# Nanobody variants against a CDI immunity protein domain

The target is a CDI immunity protein domain-containing protein from Gammaproteobacteria.

Target sequence: MMNEYIFNKIDCDNDKYWVIKSFFNSLNLSEKLLDGVSNIINRTGFVINEMYCHFPDLNNYDPEWHFEGIMFGVCEDEIVVPESVGFSYVRLACEKYLQLHPEDSAKVSTLLAQLP

Starting nanobody, numbered sequentially along the chain: QVQLVESGGGVVQPGRSLRLSCAASGSISFIFRVGWYRQAPGKQRELVASIRTPIGRTNYADSVKGRFTISRDNSKNTMYLQMNSLKPEDTAVYYCYAYLRSDPPGTIVPLQNYWGQGTQVTVSS

Folding the sequences together gives this model.
Amino acid sequence: MMNEYIFNKIDCDNDKYWVIKSFFNSLNLSEKLLDGVSNIINRTGFVINEMYCHFPDLNNYDPEWHFEGIMFGVCEDEIVVPESVGFSYVRLACEKYLQLHPEDSAKVSTLLAQLP
Amino acid sequence: QVQLVESGGGVVQPGRSLRLSCAASGSISFIFRVGWYRQAPGKQRELVASIRTPIGRTNYADSVKGRFTISRDNSKNTMYLQMNSLKPEDTAVYYCYAYLRSDPPGTIVPLQNYWGQGTQVTVSS
């Protein structure tokens, strides 16, 4: 299967949310986009290679877990965004994935139905 | 299979310094956070210092700011805690701590907690 970008022409200088787009592109290149989306929908933090998505844990001893929203990271770049922004990019990533992989329409439809 | 091994603890007089080391071994594919916690007798374990990787942000407990410095040696897969101007209230078992992933790359997993066995630091007059 050939890997293709979910988000083309990322503008790192002018796009406030370029880290999120890079995160989904990298996740898809690892052939794990739908698995990662499933984790995000369930608010389950995860790591794959040098990509990560984390949710707050106010009961964690480490104050770095006391943020609000959703954290996305790719290598040395990180952003924390409101849940509404994070989930809007999950939806957009799923829709673009479906354009590239129509054979997965049932899986994608199931995931889209679970989005807030 | 991941092990964290502390060293460098001991007994010192107030005002002196110690340097703790934490060597990580095993199959490590990603490190999110490393740090030091301590536990004095009869007290809860508390954060002393941490480094958030890969971004490099450090955090310190108020009681140690200006006296302790956390650092990493990337070439040795080792973390350090430089402890200056030690006080009797710094007496505790110091634990190395990491949130990291030991599974092969290319799989989605949650981060896992790893703790060292602890090294005793005693500051006595």

All structures and binding outcomes here are computational predictions, and none has been measured.

## 1. Pro105Asn + Gly106Phe

In the nanobody's CDR3, Pro105 grazed target Asn49, and the Gly106 backbone hydrogen-bonded to it. Replacing both reduced predicted binding relative to the starting design, the first parent. The variant could not be placed reliably on the target. The loop may depend on proline's rigidity, glycine's freedom to turn, or both.

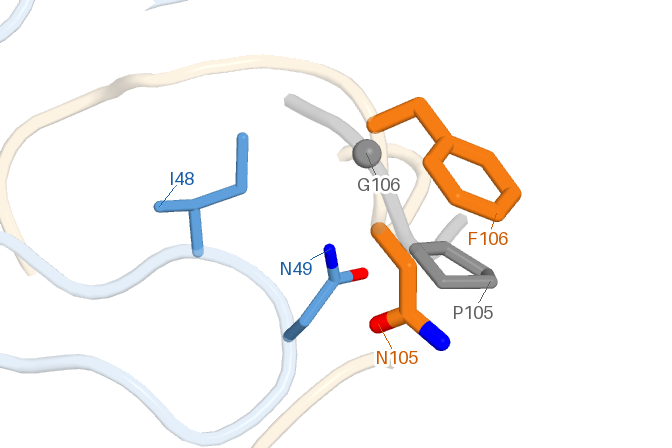
Gly106Phe and Pro105Asn near target Ile48 and Asn49, with old side chains gray, new ones orange and target residues blue. These views use one predicted model apiece and draw its polar contacts as dashes; the text counts only contacts that most of the models share.

## 2. Ile55Glu

Ile55 in CDR2 rested against target Glu78. With glutamate there, predicted binding was essentially unchanged. The new side chain only brushed target Glu76, so it may have kept clear of the nearby negative charges.

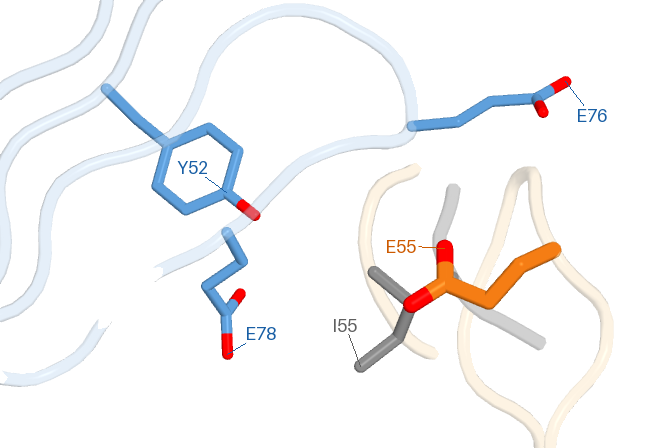
Ile55Glu with target Tyr52, Glu76 and Glu78.

## 3. Thr107Pro

Thr107 in CDR3 made only glancing contact with target Val47 and Ile48. Proline gave a predicted loss, and no dependable binding geometry emerged. Its ring restricts the backbone, which may have disturbed the neighboring Gly106 and Ile108 contacts.

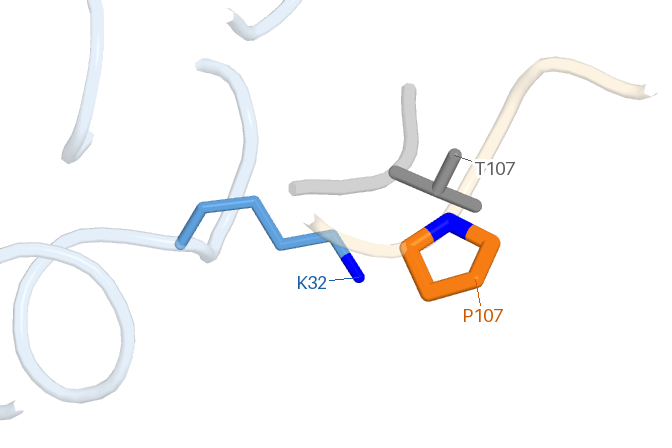
Thr107Pro with target Lys32.

## 4. Arg33Pro + Leu111Asp

Arg33 in CDR1 lay against target Asp62 and Glu64, forming a salt bridge with Asp62, while Leu111 in CDR3 touched target Val47 and His54. Together, the replacements left predicted binding about the same.

Pro33 had no persistent contact. Asp111 hydrogen-bonded to target His54 and the backbones of Gly45 and Phe46, but the binder's Phe30 and Phe32 lost some packing. Gains and losses may have cancelled.

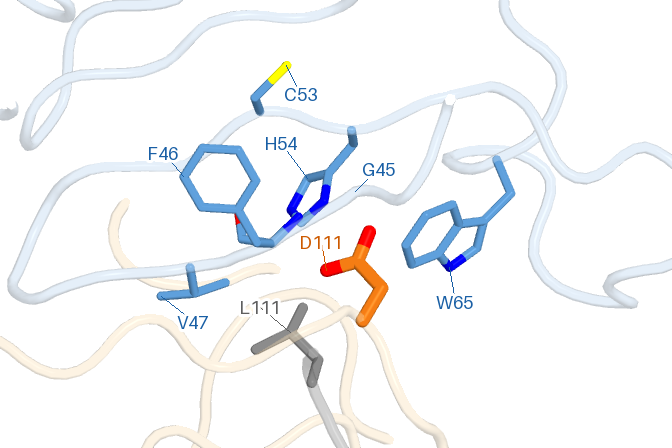
Leu111Asp with target Gly45, Phe46, Val47, His54 and Trp65.

## 5. Ile55Val

This replacement shortened the CDR2 side chain that leaned on target Glu78. No real change in affinity was predicted. Val55 touched target Glu76 instead, and as glutamate was also tolerated, this position probably contributed little.

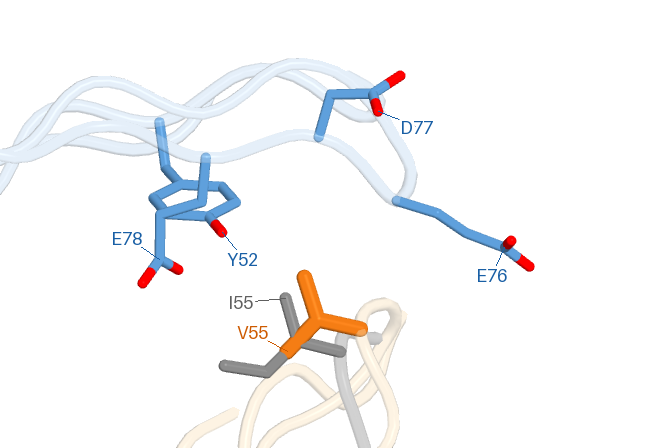
Ile55Val with target Tyr52, Glu76, Asp77 and Glu78.

## 6. Arg52Gln + Leu111Tyr

Arg52 in CDR2 formed salt bridges with target Glu64 and Glu78 and touched Met71; Leu111 sat against target Val47 and His54. The pair was expected to reduce affinity, and the modelled complex was uncertain. Losing the charge is a plausible cause, although the bulkier tyrosine could also be responsible.

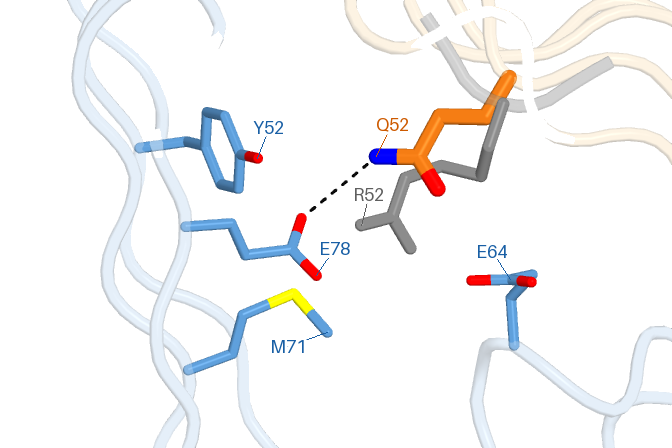
Arg52Gln with target Tyr52, Glu64, Met71 and Glu78.

## 7. Phe32Tyr

Phe32 in CDR1 nestled among target Tyr52, His54, Trp65 and Met71. Adding a hydroxyl left predicted binding unchanged. Tyr32 touched target Val47 instead and hydrogen-bonded to the Asn49 backbone, which may have compensated for leaving the original cluster.

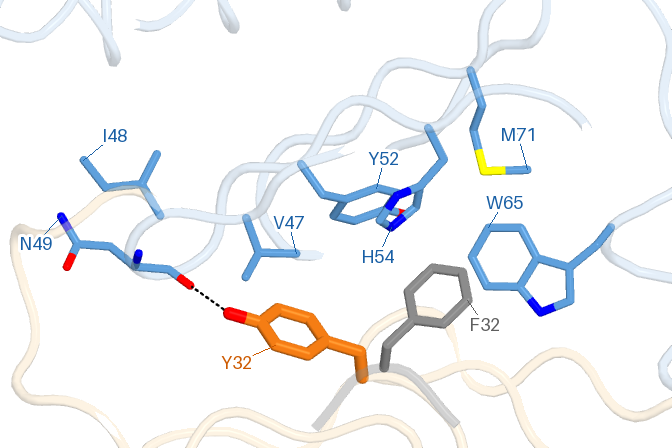
Phe32Tyr with target Val47, Asn49, Tyr52, His54, Trp65 and Met71.

## 8. Phe32Val

Here the same ring, with its contacts to target Tyr52, His54, Trp65 and Met71, gave way to a small branched side chain. Predicted binding was reduced, with no trustworthy placement of the nanobody. Since tyrosine was tolerated, the site probably needs the reach and broad face of an aromatic ring.

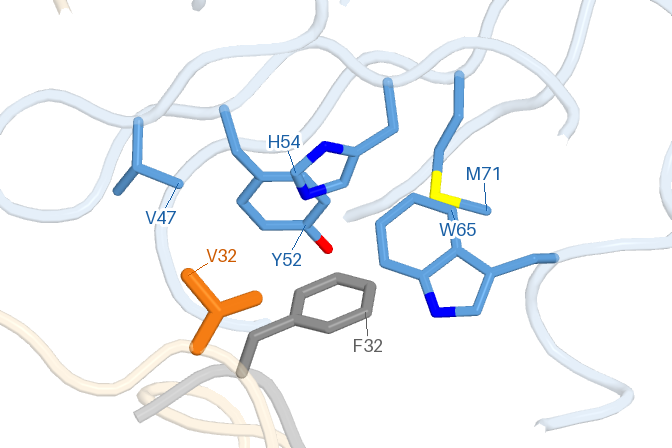
Phe32Val with target Val47, Tyr52, His54, Trp65 and Met71.

## 9. Arg33Ile

Arg33 touched target Glu64 and made a salt bridge with Asp62. Isoleucine produced a large predicted gain, and this variant became the parent.

Ile33 still touched both acidic residues and also reached target Trp65. Elsewhere, the binder's Leu111 gained contact with Trp65, and its Asn59 with target Pro63. Nonpolar packing against the tryptophan seems to have outweighed the salt bridge, whose charges are costly to strip of water.

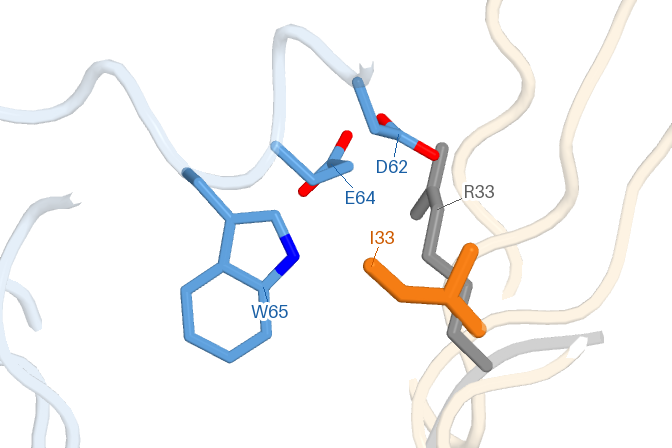
Arg33Ile with target Asp62, Glu64 and Trp65.

## 10. Arg52Met

In the new parent, Arg52 still bridged target Glu64 and Glu78. Methionine was expected to reduce affinity sharply. It lay against target Tyr52 and Glu64 but could form neither salt bridge, and the binder's Phe32 lost contact with target Met71. Unlike position 33, this site appears to need its positive charge, consistent with the earlier glutamine variant.

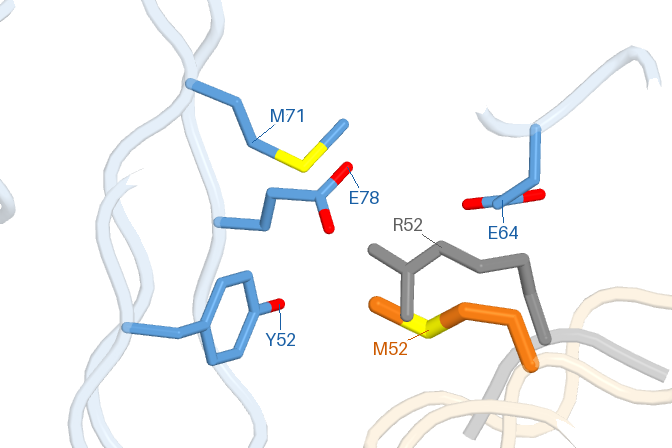
Arg52Met with target Tyr52, Glu64, Met71 and Glu78.

## 11. Phe30Met

Phe30 in CDR1 covered target Val47 and Tyr52. Predicted binding held steady with methionine, which kept both contacts. A flexible hydrophobic chain apparently served as well as a ring, but the parent retained phenylalanine.

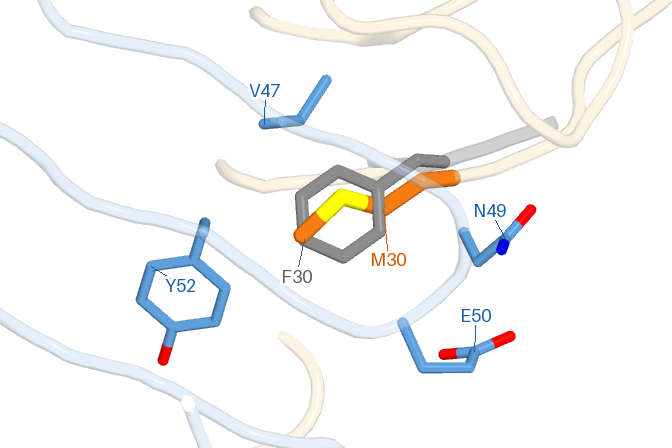
Phe30Met with target Val47, Asn49, Glu50 and Tyr52.

## 12. Val109Gly

Val109 in CDR3 made a backbone-to-backbone hydrogen bond with target Val47. Removing its side chain improved predicted binding, and the replacement was carried forward.

The hydrogen bond remained, while the binder's Ile108 lost contact with target Lys32. These contacts do not explain the gain, though glycine may have eased strain in the loop.

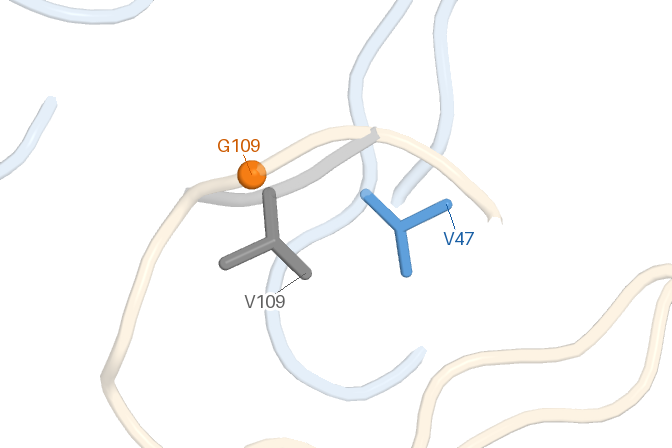
Val109Gly with target Val47.

## 13. Phe30Lys + Ile33Lys

In CDR1, Phe30 touched target Val47, Glu50 and Tyr52, and Ile33 touched target Asp62, Glu64 and Trp65. Two lysines brought a large predicted loss.

Lys30 formed a salt bridge with target Glu50, and Lys33 with Asp62 and Glu64, but their positions lost contact with Val47, Tyr52 and Trp65. The new charge pairs probably could not repay that hydrophobic packing, though neither lysine can be blamed alone.

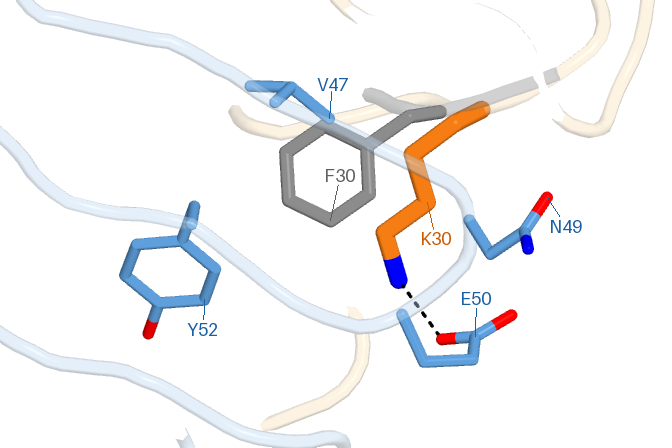
Phe30Lys with target Val47, Asn49, Glu50 and Tyr52.

## 14. Thr53Val + Arg101Phe

Thr53 in CDR2 had no lasting target contact, and Arg101 in CDR3 hydrogen-bonded to the backbone of target Val47. The double replacement was expected to enhance affinity and became the parent.

Phe101 lay against Val47, while Val53 stayed out of contact. The binder's Arg52 and Ile108 regained contact with target Met71 and Lys32, respectively. Covering Val47 with a ring could explain the gain, but an indirect effect of Val53 cannot be excluded.

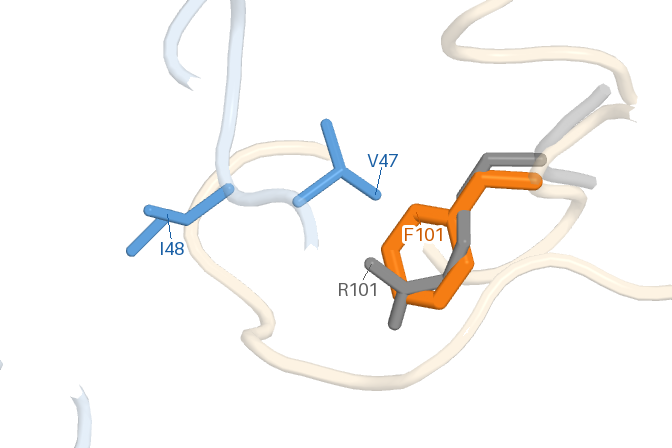
Arg101Phe with target Val47 and Ile48.

## 15. Phe101Leu

Phe101 rested on target Val47. Changing it to leucine reduced predicted binding, so phenylalanine stayed. Leu101 touched the same residue, suggesting that the size or flat shape of the ring mattered beyond hydrophobicity alone.

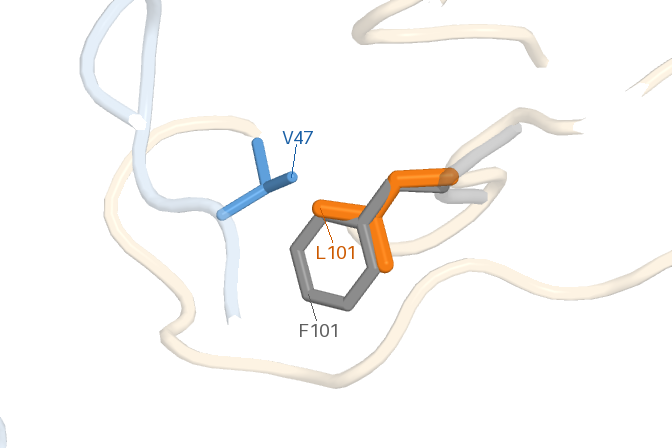
Phe101Leu with target Val47.

## What the target wants from a binder

The best design was variant 14, carrying Arg33Ile + Thr53Val + Arg101Phe + Val109Gly. Its interface was modelled with confidence, and its predicted binding was far better than that of the starting nanobody.

Final sequence: QVQLVESGGGVVQPGRSLRLSCAASGSISFIFIVGWYRQAPGKQRELVASIRVPIGRTNYADSVKGRFTISRDNSKNTMYLQMNSLKPEDTAVYYCYAYLFSDPPGTIGPLQNYWGQGTQVTVSS

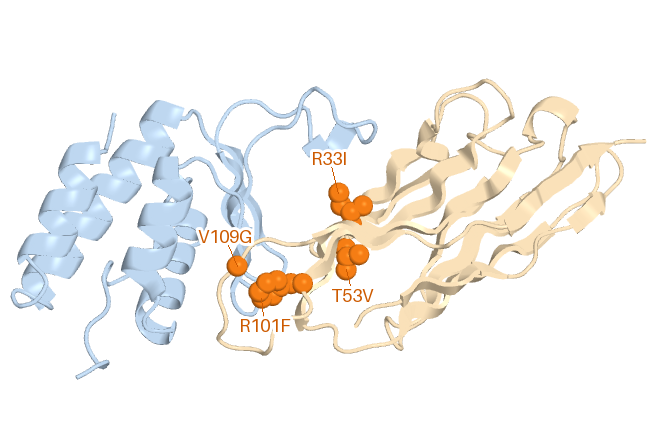
The final complex, with the target pale blue, the binder pale orange and side chains that differ from the start as orange spheres.

The predictions favor nonpolar cover for target Val47, Tyr52 and Trp65. On the binder, that means an aromatic ring at 32, isoleucine at 33, phenylalanine or methionine at 30, and phenylalanine rather than leucine at 101. They also favor Arg52, whose charge meets target Glu64 and Glu78, while position 55 tolerated both replacements tried.

In CDR3, the preferred models kept backbone hydrogen bonds from Gly106 to target Asn49 and from Gly109 to target Val47. Between them, Ile108, which was never varied, lay against target Lys32, Asp35, Phe46 and Ile48.

The predictions argue against shrinking residue 32, neutralizing residue 52, placing proline at 107 or replacing Pro105 and Gly106 together. Although this target surface is acidic, they also disfavor trading the hydrophobic pair at 30 and 33 for lysines to gain salt bridges.